The target is ACR, a protein from Chloroflexota, and the sequence used here may be just one domain of it. The site combines a helical stretch with several loops rich in aromatic side chains.

Target sequence: MSRYIYINNLTKKLDMPARVQYADEFMSKLRGLMFRPRLEPDFGLLLVGDKDSRLDSSIHMFFVSFDLAVFWINSDMQIVDKVIAKSWKPAYFPKADAKYTLEIHPNRFNDYEIGDKVEFVNA

The starting design is a helical minibinder of 92 residues: NNDTPAETARKEELKEQIAILAAELAAAVAELAKKVHDPEVHAEVARRFEAIKKHAEREVAETEGNIPIPALEEIKAAIQDLINLIKYYLSQ

Predicted starting complex, target first:
């Protein structure tokens, strides 16, 4: 059974916080969004690491046929970096250490800004 | 989707194996860029990568992401072959 959470923005109130699947297992994180035919507008995935790390929180876009809004969140629950990750690009690294990687639809790119404080709320 | 539980499990296993190989390919391509400067080598690697990309994109589109096991096996083999080719160039 998949676990879902909301990513609430404590710095900027959102009409609808992103709803994401919680992914903390190595293989779930590695597969990510590979081989999906499209990205649904309400899609979200949170990749959960063990610690703040630039390398451990990096992503690849191989076998991902669409662009993503990607946000890196540190253990203090702050957004430290964000990017539009392009389809099939080999790697993206955050500018600072992060524990979580939030992957959502590009139309939500402005819902979270660098420096925003967030919280995970059970769905 | 008419997959049996066994077929679903095998597809997930293949996708996991492909994800591992994709990470290895990324590392191999980075190493190639550092050590090998022959443009014909890079053109061949790029050509093979584009073939894998086109094959995978076609399969996703035609099957709505429910890629059959033989196609997943072909994609896996193609990535492994490209990794092996890059390792060969790195050993020269």
């Amino acid at each position: 059974m998949s676990r879902y959470i909301y990513i609430n923005n404590l710095t900027k109130k959102l009409d609808m916080p992103a709803r994401v699947q919680y992914a903390d297992e190595f293989m779930s994180k590695l597969r990510g969004l590979m081989f999906r035919p499209r990205l649904e507008p309400d899609f979200g995935l949170l990749l959960v690491g063990d610690k703040d790390s630039r390398l451990d929180s990096s992503i690849h876009m191989f076998f991902v046929s669409f662009d993503l809004a990607v946000f890196w969140i540190n253990s203090d629950m702050q957004i430290v970096d964000k990017v539009i990750a392009k389809s099939w690009k080999p790697a993206y690294f955050p500018k600072a250490d992060a524990k979580y990687t939030l992957e959502i639809h590009p139309n939500r790119f402005n819902d979270y800004e660098i420096g925003d404080k967030v919280e995970f709320v059970n769905a | 989707n008419n997959d049996t539980p066994a077929e679903t499990a095998r597809k997930e296993e293949l996708k996991e194996q492909i994800a591992i190989l994709a990470a290895e390919l990324a590392a191999a391509v980075a190493e190639l860029a550092k050590k090998v400067h022959d443009p014909e080598v890079h053109a061949e690697v790029a050509r093979r990568f584009e073939a894998i990309k086109k094959h995978a994109e076609r399969e996703v589109a035609e099957t709505e992401g429910n890629i059959p096991i033989p196609a997943l096996e072909e994609i896996k083999a193609a990535i492994q072959d490209l990794i092996n080719l890059i390792k060969y160039y790195l050993s020269q």

Binder helix 1 lies against the target's M27, L30, R31 and M34 and also reaches its F35, F62 and F63. Helix 2 shares those phenylalanines and covers the target's W88, while helix 3 meets its F63. All structures and binding effects here are computed, not measured. Each mutant is compared with the parent, meaning the best design so far.

My guess from the prediction is that I67→N weakens binding. In the binder loop after helix 2, isoleucine rests against the target's F35. Asparagine keeps that contact and adds a hydrogen bond to the F35 backbone, while binder E16 stops packing against target R31. The new bond apparently does not repay the loss of nonpolar surface, and I67 stays.

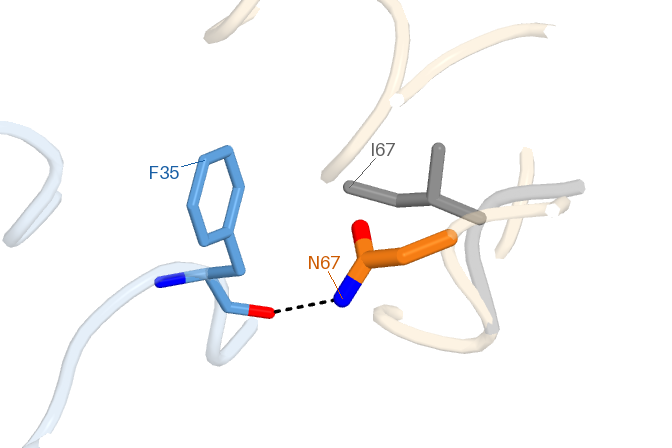
I67→N beside target F35, with the old side chain in gray, the new one in orange and the target in blue. The close-ups each come from a single predicted structure, whose polar contacts are dashed; some don't hold up in repeat predictions, and the text doesn't count them.

I79→T is predicted to make a far tighter binder than the parent. Isoleucine on helix 3 presses on the target's F63, whereas the smaller threonine only grazes it. Relief of an awkward fit is possible, but the contacts alone do not explain so large a gain. This mutant becomes the parent.

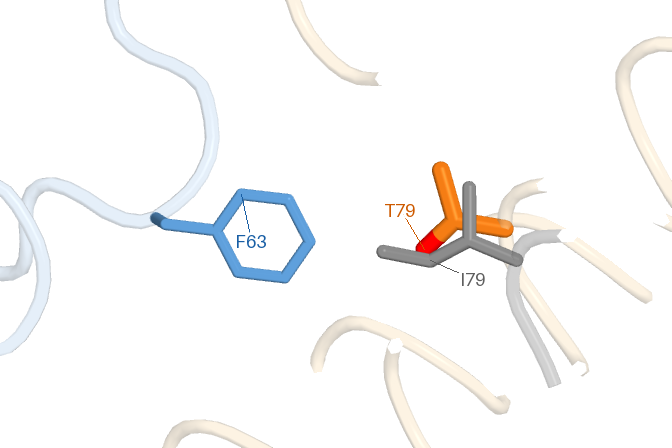
I79→T beside target F63.

From what the model says, K53→T likely diminishes binding sharply. Both side chains reach from helix 2 to the target's W88. I suspect that lysine's long aliphatic stem covers the indole better, and β-branched threonine is also a poor helix former. K53 stays.

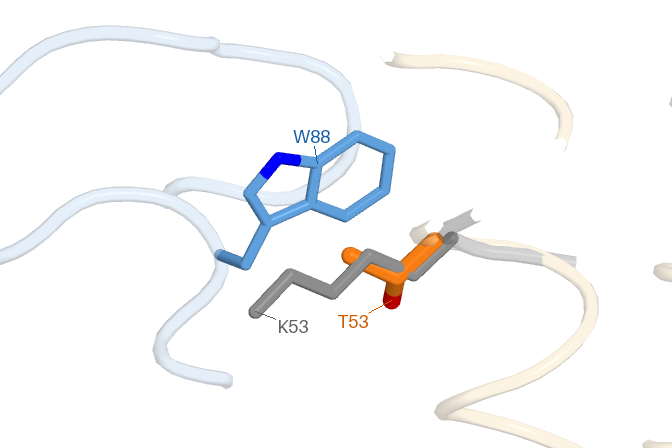
K53→T beside target W88.

I expect from the calculation that G65→F weakens binding greatly. This loop glycine only brushes the target's F35 and P37, while phenylalanine lies against both and against R36. The added contact may come at the cost of a loop conformation that suits glycine, which is kept.

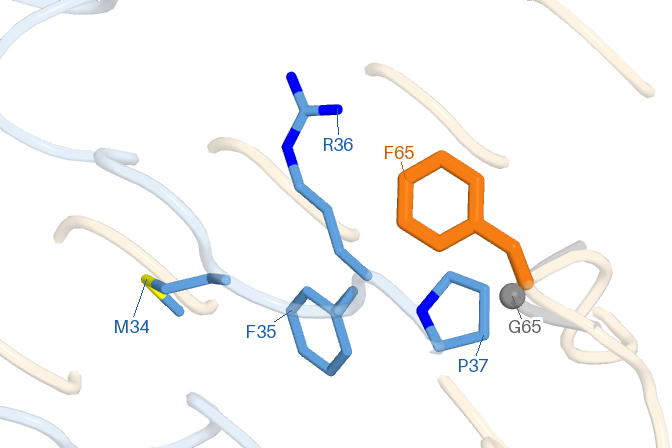
G65→F with target M34, F35, R36 and P37.

K15→N likely makes the modelled binder neither tighter nor looser. Either residue on helix 1 touches the target's F35. Binder L72 gains contact with that ring as binder A22 loses target F62, perhaps an even trade, and the parent stands.

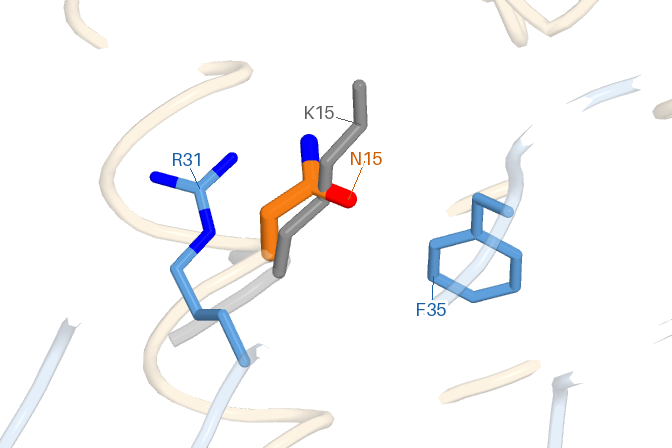
K15→N with target R31 and F35.

According to the model, E16→N likely enhances binding. In the parent, this helix 1 glutamate lies against the target's M27 and R31. Asparagine keeps the methionine contact and hydrogen-bonds to the arginine, against which binder K15 now settles too. A shorter, neutral side chain seems to accommodate the arginine better, and N16 is carried forward.

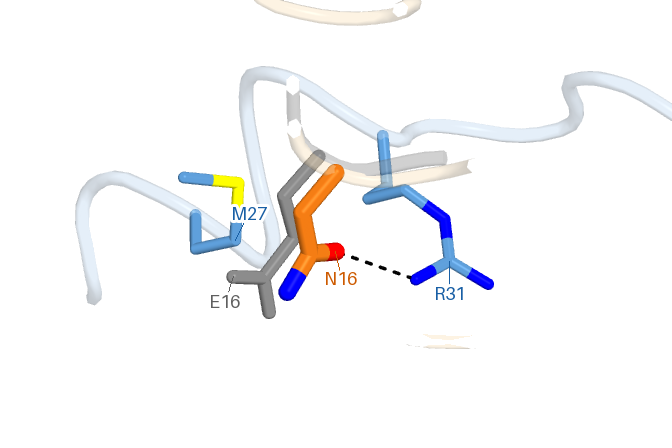
E16→N with target M27 and R31.

My reading of the prediction is that F49→I strengthens binding. Phenylalanine on helix 2 spans the target's F62 and W88. Isoleucine touches only F62, and binder I52 picks up the tryptophan. Removing the ring may let the indole sit more comfortably along the helix. I49 joins the parent.

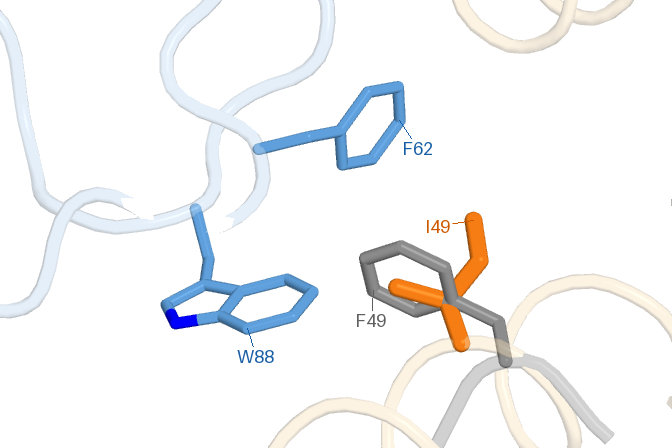
F49→I with target F62 and W88.

A26→S is expected to leave the binder about as tight as the parent. Serine preserves this helix 1 position's contacts with the target's H60 and F62 and adds a hydrogen bond to the backbone of its P90. Desolvating the hydroxyl may cost what the bond earns, so alanine remains.

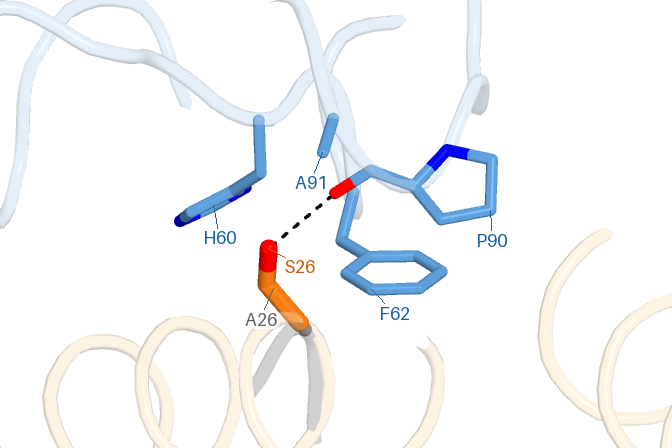
A26→S with target H60, F62, P90 and A91.

From what the model says, I75→R likely has little effect on binding. Arginine leans from helix 3 onto the target's F63, as isoleucine does, presumably using its methylenes in place of the branched hydrocarbon. The mutation is not kept.

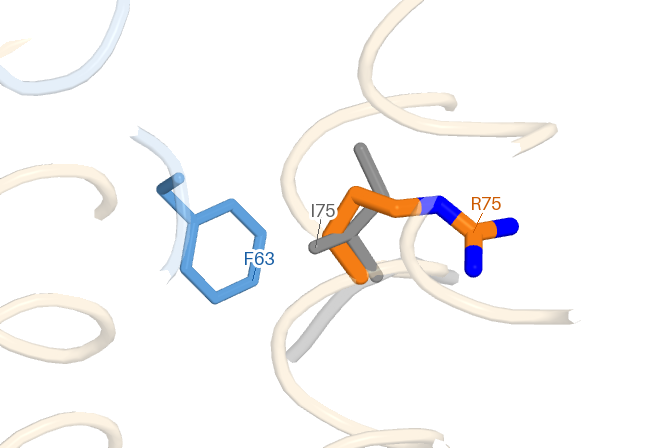
I75→R beside target F63.

My guess, given the model, is that L25→R weakens binding severely. Both residues on helix 1 contact the target's F62, but the surroundings change: binder A22 gains that ring, binder I49 loses it, and binder A26 loses target H60. A long, charged side chain probably unsettles this largely nonpolar cluster. Leucine stays.

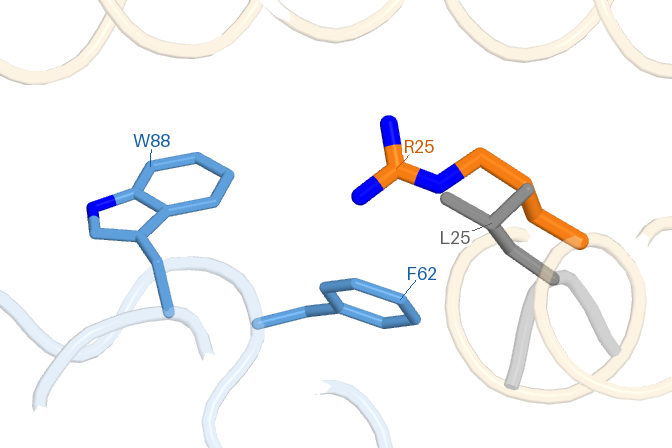
L25→R with target F62 and W88.

A56→E likely leaves the predicted affinity where it is. Alanine on helix 2 sits against the target's F63 and W88, and glutamate extends to its F35 as well. Binder E64 gains target P37, but binder E57 and I67 lose their packing against target W88 and F35, respectively. These shifts may cancel, and the parent is retained.

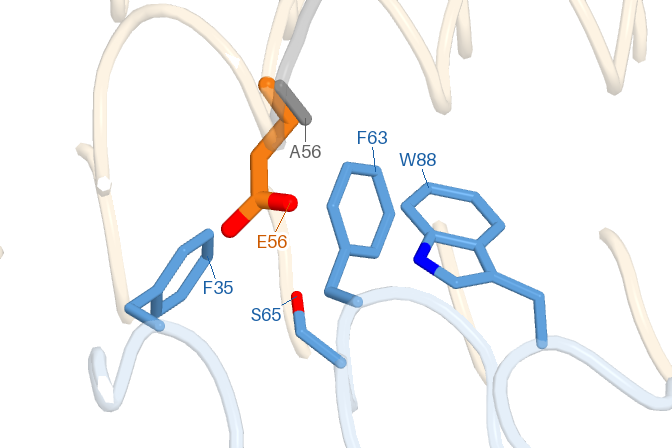
A56→E with target F35, F63, S65 and W88.

The model suggests that A23→S has no real effect on binding. Either small side chain on helix 1 only skims the target's L30 and H60, so the hydroxyl seems to have little to gain or disturb. A23 remains.

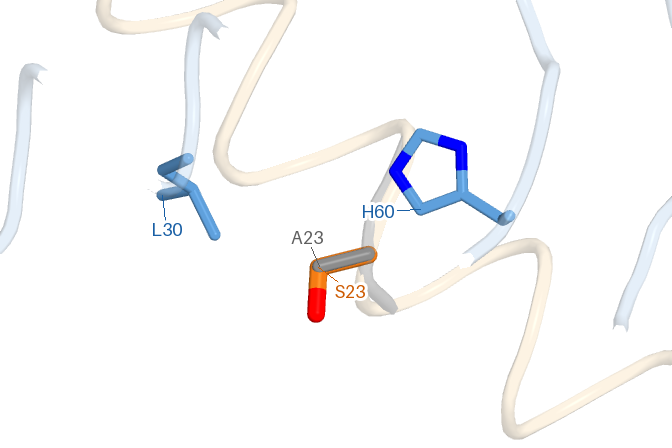
A23→S with target L30 and H60.

I expect from the prediction that E64→D leaves binding unchanged. The shorter acid preserves the binder loop's salt bridge to the target's R38 and adds contact with its P37. The extra contact appears to count for little, and glutamate is kept.

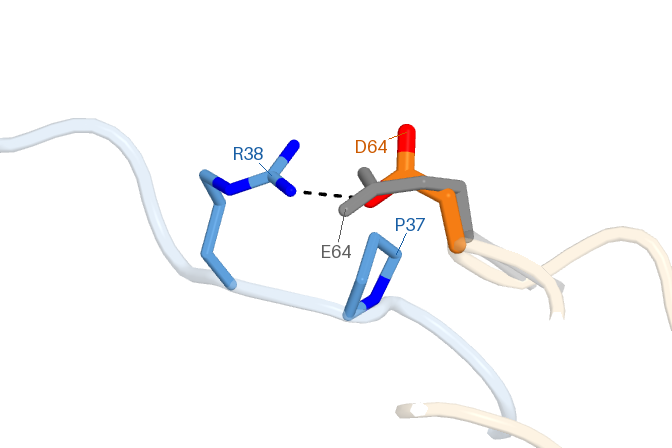
E64→D with target P37 and R38.

I75→F is computed to make the binder neither tighter nor looser. Phenylalanine maintains the contact with target F63, although binder A22 loses that ring and binder E57 loses both its hydrogen bond and its packing with target W88. With arginine also accepted, this helix 3 position looks permissive. The parent keeps isoleucine.

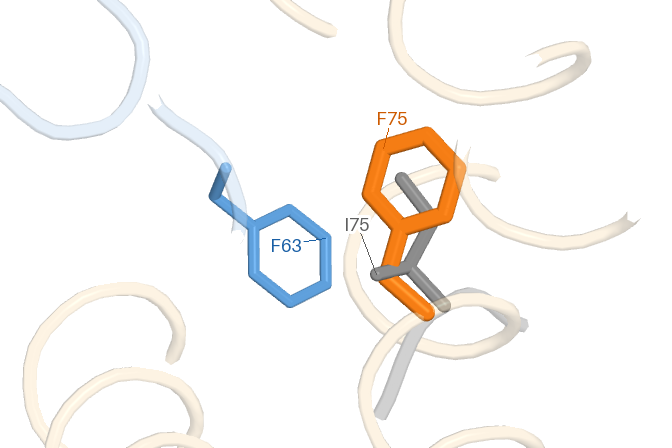
I75→F beside target F63.

Going by the model, T79→M likely makes no difference to binding. Methionine restores packing against the target's F63, which threonine hardly reaches. The earlier gain is therefore hard to attribute to polarity or to simply vacating the ring. Isoleucine's particular shape may be the problem, one that a smaller or more flexible side chain avoids. T79 stays.

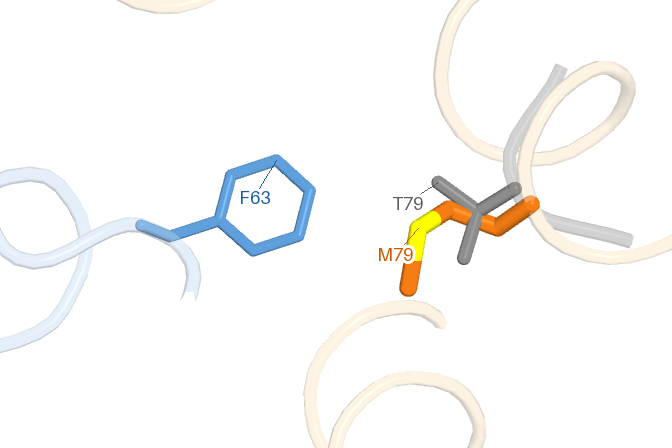
T79→M beside target F63.

My guess from the calculation is that I20→M leaves binding as it is. Both side chains on helix 1 nestle against the target's M27 and L30, a nonpolar patch that seems content with either shape. The mutation is not carried forward.

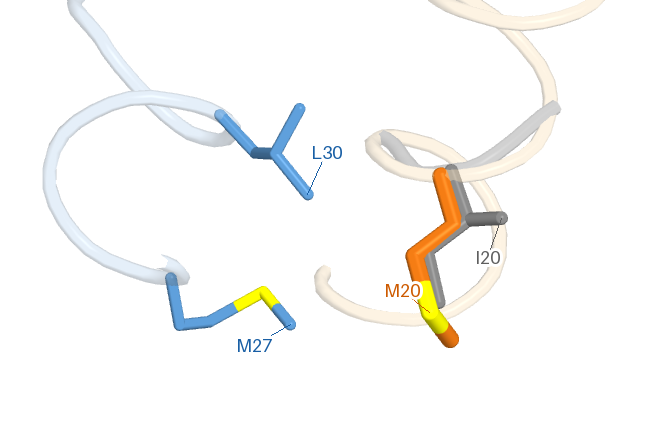
I20→M with target M27 and L30.

E64→G is predicted to give a binder no tighter or looser than the parent. Glycine gives up the salt bridge to target R38 and makes only glancing contact with target P37. Since glutamate, aspartate and glycine fare alike, that ion pair probably contributes little, as is common where water can compete. The parent is unchanged.

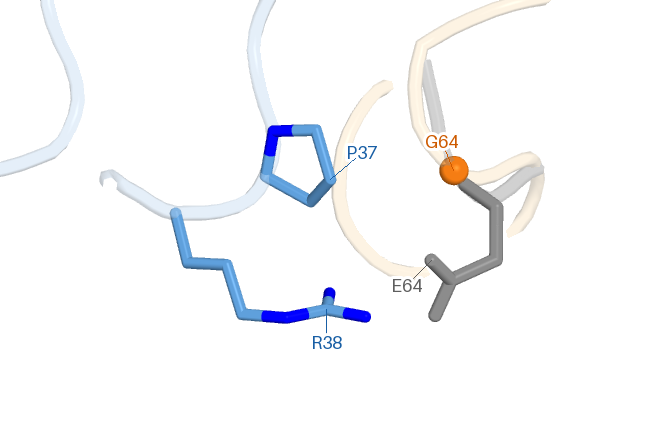
E64→G with target P37 and R38.

From what the model says, I49→Y likely diminishes binding. Tyrosine keeps the contact with target F62, reaches target W88 and hydrogen-bonds to its backbone. Binder A22 gains target F62, but binder I52 loses the tryptophan. This echoes the original phenylalanine and suggests that a ring here competes with I52 for the indole. Isoleucine stays.

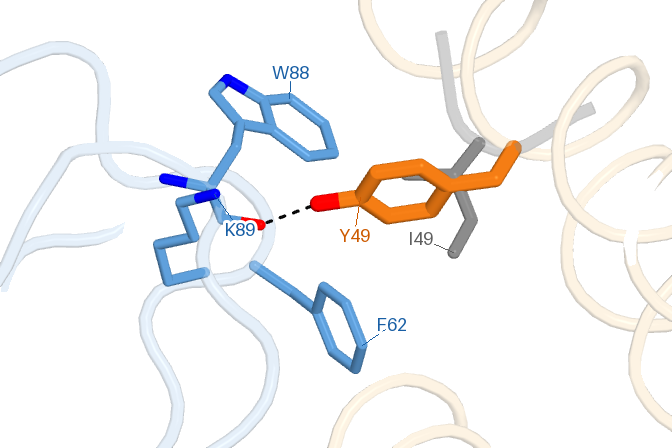
I49→Y with target F62, W88 and K89.

The best design of the series carries E16→N, F49→I and I79→T. It is predicted to bind far better than the starting design, with a confidently modelled interface.

Final sequence: NNDTPAETARKEELKNQIAILAAELAAAVAELAKKVHDPEVHAEVARRIEAIKKHAEREVAETEGNIPIPALEEIKAATQDLINLIKYYLSQ

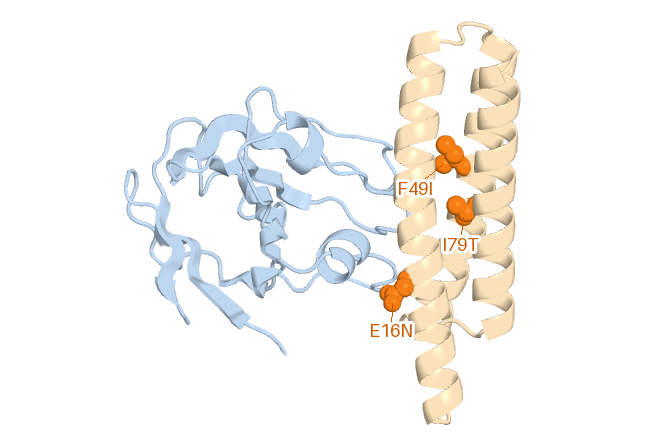
The whole final complex, with the target in pale blue, the binder in pale orange and the side chains that differ from the start as orange spheres.

The predictions favor a binder that presents a mostly aliphatic surface to this target's aromatic residues. Binder L25 and I49 meet target F62, binder I18, A22, I52 and A56 surround target F63, and binder I18, V60 and I67 cover target F35. The target's W88 lies along binder I52, K53, A56 and E57, with the long lysine much preferred to threonine. At the target's helix, the model favors neutral asparagine over glutamate at binder position 16, hydrogen-bonded to target R31, and accepts either isoleucine or methionine at position 20. At binder position 79, threonine or methionine is preferable to isoleucine.

On the binder, the predictions argue against an aromatic ring at 49, arginine at 25, phenylalanine in place of the loop glycine at 65, and asparagine at 67. Positions 15, 23, 26, 56, 64 and 75 tolerate the mutations tried. An extra hydrogen bond to the target's backbone brings no predicted gain in these mutants, so the fit around the target's rings deserves attention first.